Designing a minibinder for a Streptomyces AraC family transcriptional regulator

Target sequence: MFDSPDLDLAPYGDIDMTKYVRRSYCSWNDAGQSLLVQCFAHARQVENLLLPGTSDLHLVLCTAGRAVMHVGSEGSSTRRRWTAGRLELMVPGRSTARSYVAASALSTVQVHPRTPS

Starting binder sequence: MEELVKEFGKVIRKIIKIYRKILKKNKGPAVIDIDEIEEKDKEVKKIVRKFVELISKILKESN

All structures and binding effects here are computed rather than measured, so they may be mistaken.

Is Y19L worth making in the binder? Probably, yes: a gain in binding is predicted. On the first helix, tyrosine lies against the target's L57, L89 and P92, while leucine gives up P92 and reaches the target's L59. A compact nonpolar side chain may fit this leucine cluster better. The pose also shifts, taking the binder's E2 away from the like-charged target D30. This candidate becomes the best design so far.

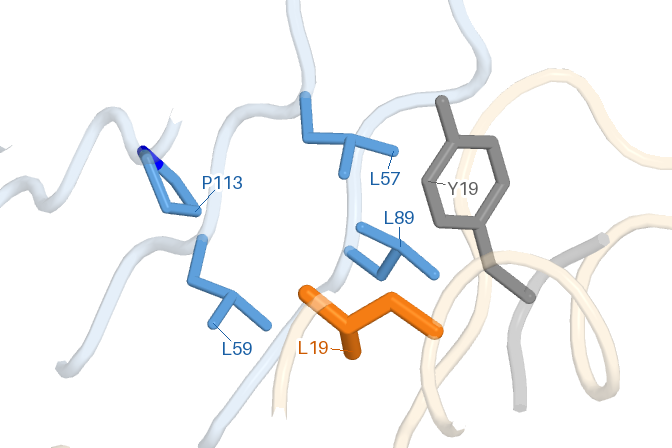
Y19L near target L57, L59 and L89, with the old side chain gray, the new one orange and the target's residues blue. Each close-up shows one of several predicted models, with close polar atoms joined by dashes; the description keeps to bonds found in a majority of the models.

Are I16A, L19M, V48I and V52I together bad news for binding? Yes, the prediction is much worse. On the first helix, I16 covers the target's L57, P113, R114 and T115, whereas alanine only grazes L57 and T115. M19 and both new third-helix isoleucines lose contact with the target's L59. Thinner packing is a plausible cause, though no single mutation can be blamed. All four are dropped.

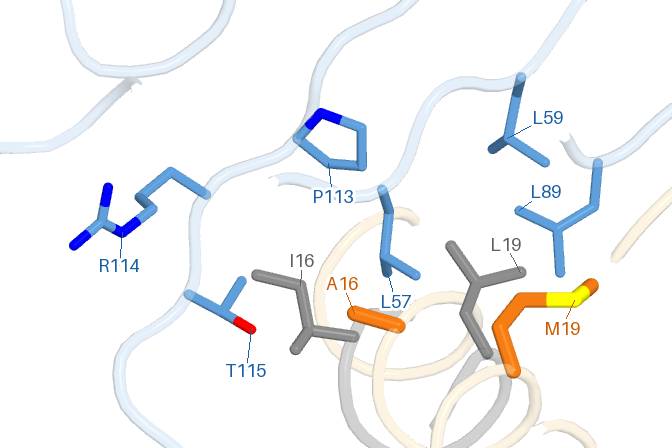
L19M and I16A with target L57, L59, L89 and P113.

Does a candidate with F8Y, V31I, F51L and V52K gain or lose affinity? It gains predicted affinity. On the binder's strand, I31 extends from the target's E88 to R80, M90 and T96. K52 trades packing against target leucines for a hydrogen bond to the backbone of target G85. Y8 and L51 actually touch less than the phenylalanines did, which lay against the target's L35. The credit cannot be divided, and all four enter the best design so far.

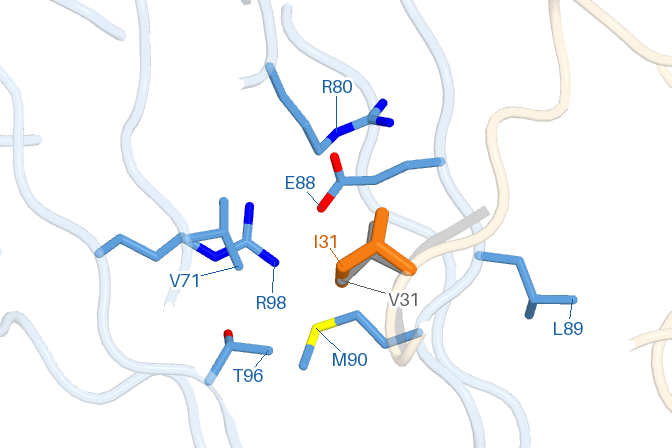
V31I with target R80, E88, M90 and T96.

If we swap in I12W and K52A, does the binder hold on any differently? Yes, its modelled hold is far weaker. Alanine cannot make the lysine's hydrogen bond to target G85. On the first helix, tryptophan reaches the target's L57 and P113, where isoleucine made only light contacts, but the binder's I16 loses P113 and R114. The large ring may displace its neighbor. Neither mutation is kept.

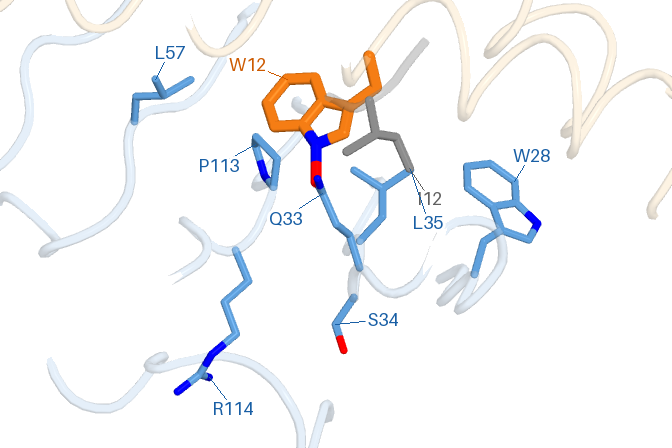
I12W with target L35, L57, P113 and R114.

How does I58G look for binding? Very poor, by prediction. This third-helix isoleucine only brushes the target's L35 and V37, and glycine makes no lasting contact. So small a loss hardly explains the result; glycine may also loosen the helix and leave a gap in the binder's core. I58 stays.

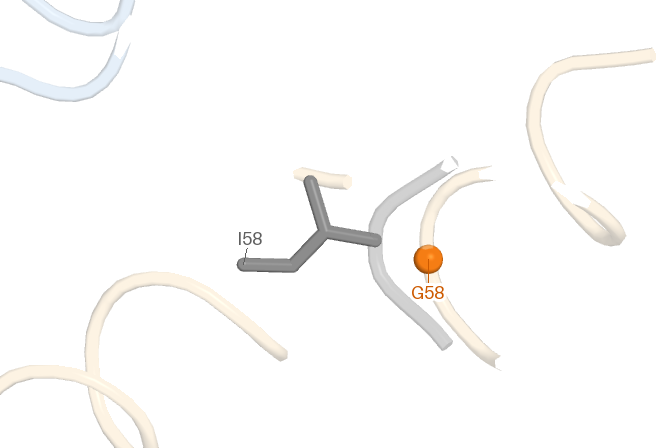
I58G, with the old binder laid onto the new pose.

Would I22Y be worth making? Probably not; binding is predicted to fall. Isoleucine, on the first helix, just reaches the target's L89, and tyrosine finds no steady partner. The binder's I16 and L19 lose contacts too, suggesting that the ring disturbs how the helix sits. The mutation is set aside.

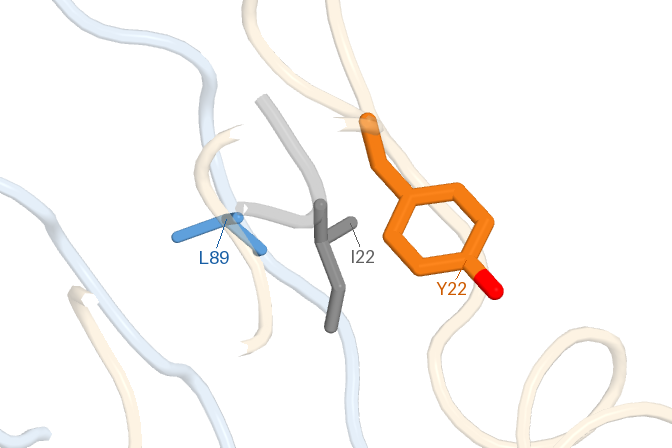
I22Y beside target L89.

Do D33Y and L51A spell trouble for binding? Yes, a large drop is predicted. On the strand, tyrosine lies against the target's R80, R86 and E88, but cannot replace the aspartate's salt bridge to R86. Alanine loses the leucine's light touch on the target's L59, and the pose shifts. Either mutation could be responsible, and both are discarded.

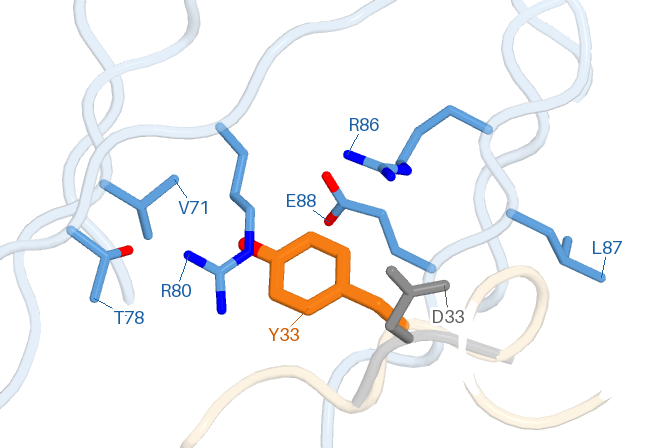
D33Y with target R80, R86 and E88.

Does P29F raise or lower affinity? Neither; predicted affinity is about the same. In the loop before the binder's strand, both residues only skim the target's V91 and R94, so the larger ring seems to find little to grip. Proline is retained.

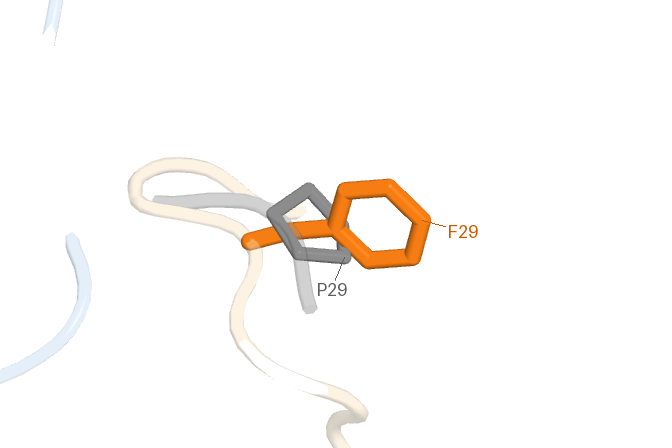
P29F, with no target residue close enough to be drawn.

With I31V and S62L, does the binder's grip change? Yes, it is predicted to hold better. Near the end of the third helix, leucine meets the target's Y25, offering a nonpolar surface to that ring where serine had no steady contact. V31 keeps the target's R80 and E88 but gives up M90 and T96, so those contacts appear dispensable. The new leucine is a plausible source of the gain, though it is not tested alone. This is now the best design so far.

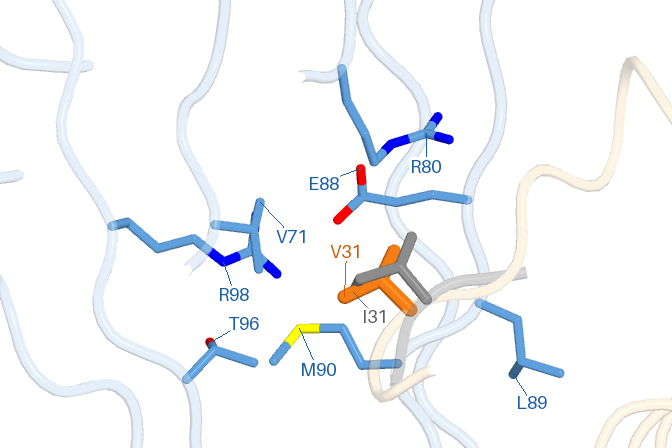
I31V with target R80, E88, M90 and T96.

What is the outlook for L19Y, A30V, V31F and L59W? Predicted binding deteriorates sharply. Y19 again touches the target's P92 and misses its L59. V30 trades target R94 for S73, F31 adds target V71, and W59 adds target C39. Meanwhile the binder's I16 loses P113 and R114. The added bulk may unseat the first helix, and the reversal at position 19 may contribute. None is kept.

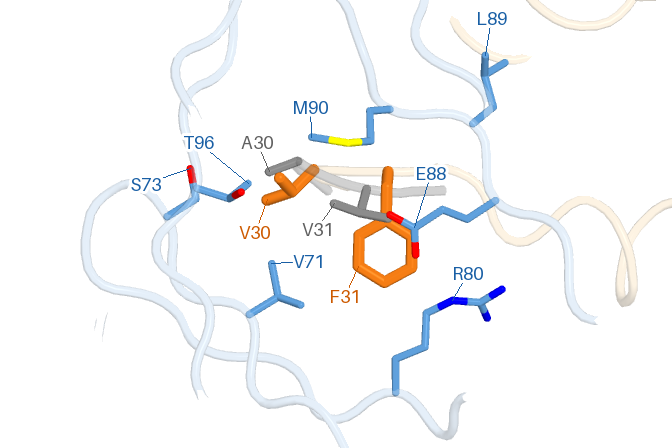
V31F and A30V with target V71, S73, R80 and E88.

Are I16Y and D33Y worthwhile? Probably not; binding is expected to fall steeply. Y16 leaves the target's L57, P113 and R114 for T115 and P116. Y33 gains a hydrogen bond to target T78 but forfeits salt bridges to R80 and R86. Both candidates carrying D33Y fare badly, consistent with a need for negative charge there, though neither isolates it. The pair is dropped.

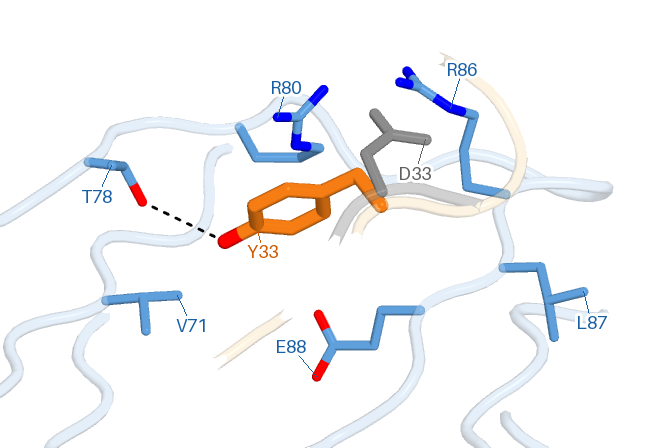
D33Y with target T78, R80, R86 and E88.

Is the pair A30L and I32Q bad news? Yes, it is predicted to be far worse. A30 and I32 form backbone hydrogen bonds with the target's V91 and L89, respectively, and the isoleucine lies against both side chains. The candidate has no reliable modelled placement, so its contacts are unknown. Leucine may crowd the strand pairing, while polar glutamine would suit the greasy patch poorly. Both are rejected.

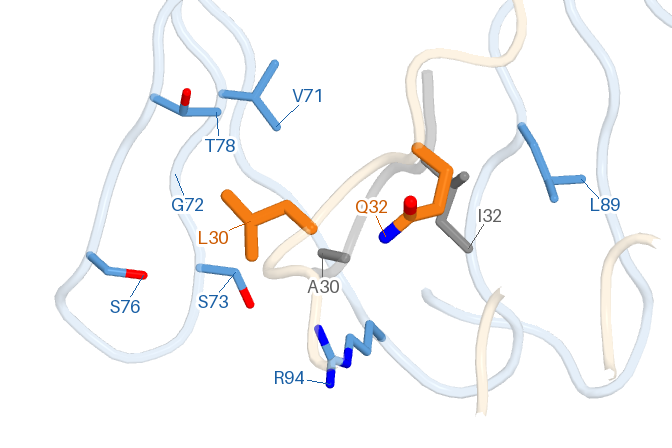
A30L and I32Q with target V71, S73, L89 and R94.

Does I34P win or cost affinity? It costs a great deal of predicted affinity. At the start of the second helix, I34 makes a backbone hydrogen bond with the target's L87 and rests on L87, E88 and L89. Proline still touches both leucines, but it has no amide hydrogen and the bond disappears, probably cutting the strand pairing short. I34 remains.

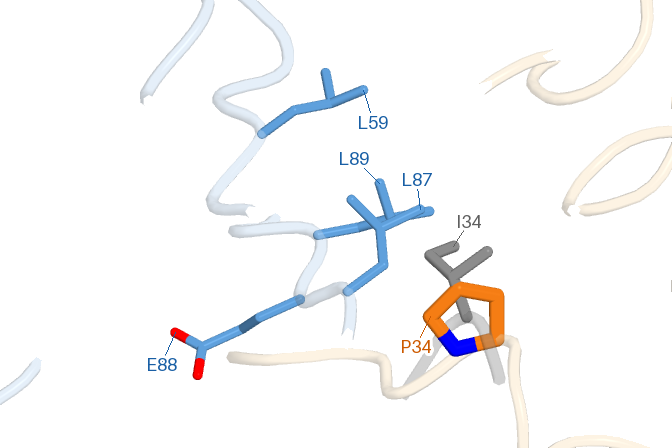
I34P with target L87, E88 and L89.

Does G9M alter the binder's hold? Yes, the computed hold is much weaker. Glycine, on the first helix, has no steady contact, while methionine reaches the target's Q33 and P113. Yet the binder's I12 loses target L35, and I16 loses P113 and R114. The added side chain may wedge the helix out of place, so glycine stays.

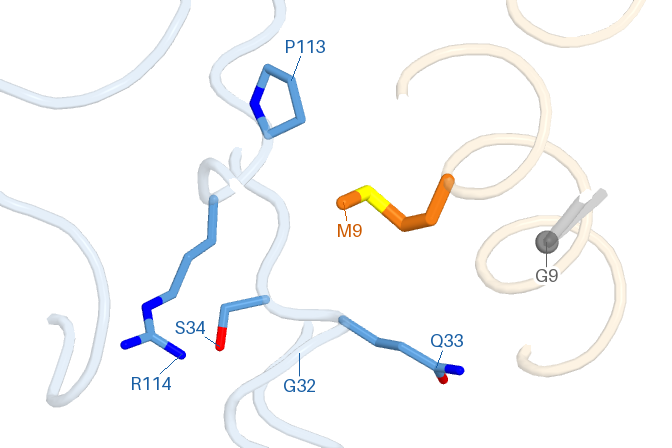
G9M with target Q33, S34, P113 and R114.

How does L51D fare? Predicted binding is far poorer. This third-helix leucine lightly touches the target's L59 and L87, and aspartate just reaches L87. The pose shifts, and the binder's I55 loses target V111. A charge in these nonpolar surroundings is probably costly, even with little direct contact. L51 is kept.

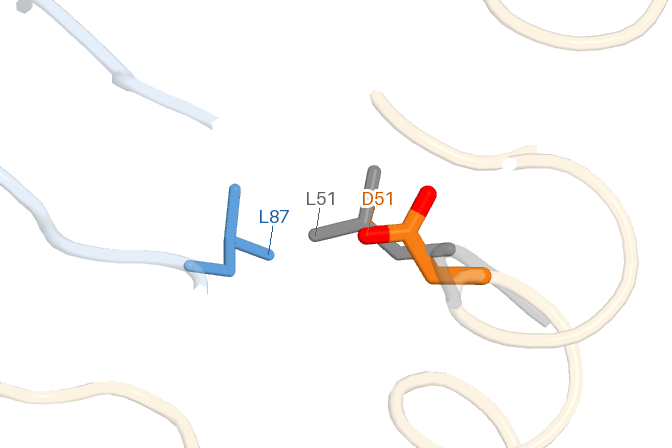
L51D beside target L87.

Is it worth combining P29D, A30V, D35R and I58R? Probably not; a large loss of binding is predicted. D29 loses the backbone hydrogen bond to target R94, while V30 adds target S73 and T96. R35 swaps a hydrogen bond to the target's L87 backbone for one to G85, and brings positive charge near target R86. R58 leaves target V37 for C26 and the S27 backbone. The individual effects cannot be separated, and none is adopted.

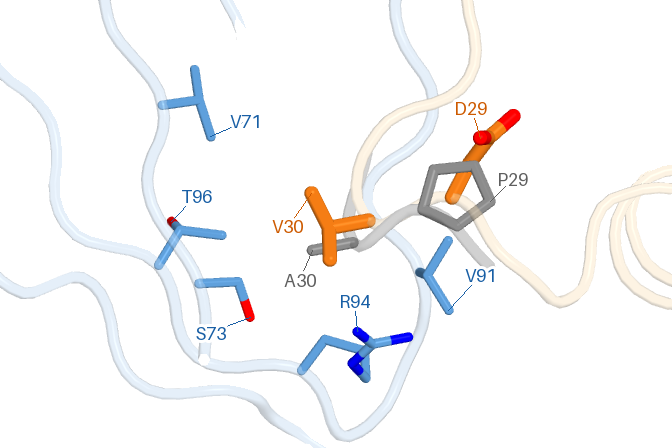
A30V and P29D with target S73, V91, R94 and T96.

The best design overall is the candidate made with I31V and S62L, predicted to bind far better than the start. Position 31 is back to valine, leaving F8Y, Y19L, F51L, V52K and S62L as the net mutations.

Final binder sequence: MEELVKEYGKVIRKIIKILRKILKKNKGPAVIDIDEIEEKDKEVKKIVRKLKELISKILKELN

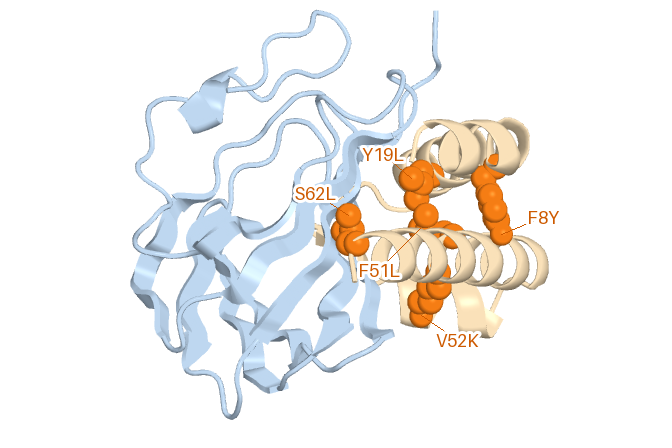
The final complex, with the target pale blue, the binder pale orange and side chains that differ from the start as orange spheres.

For this target, the predictions favor a binder whose positions 30, 32 and 34 pair by backbone with the target's V91, L89 and L87, with a small residue at 30 and branched nonpolar ones at 32 and 34. They favor aspartate at 33 and 35, beside the target's R80 and R86. On the helices, they favor medium aliphatic side chains: I16 and L19 around target L57, L51 near target L87, I55 and I58 over target V111 and V37, and L62 against target Y25. The binder's K52 supplies a hydrogen bond to target G85. Several of these preferences rest on grouped mutations. The predictions argue against added bulk at binder positions 9 and 22, and perhaps 12 and 16, and against proline at 34, aspartate at 51 and glycine at 58.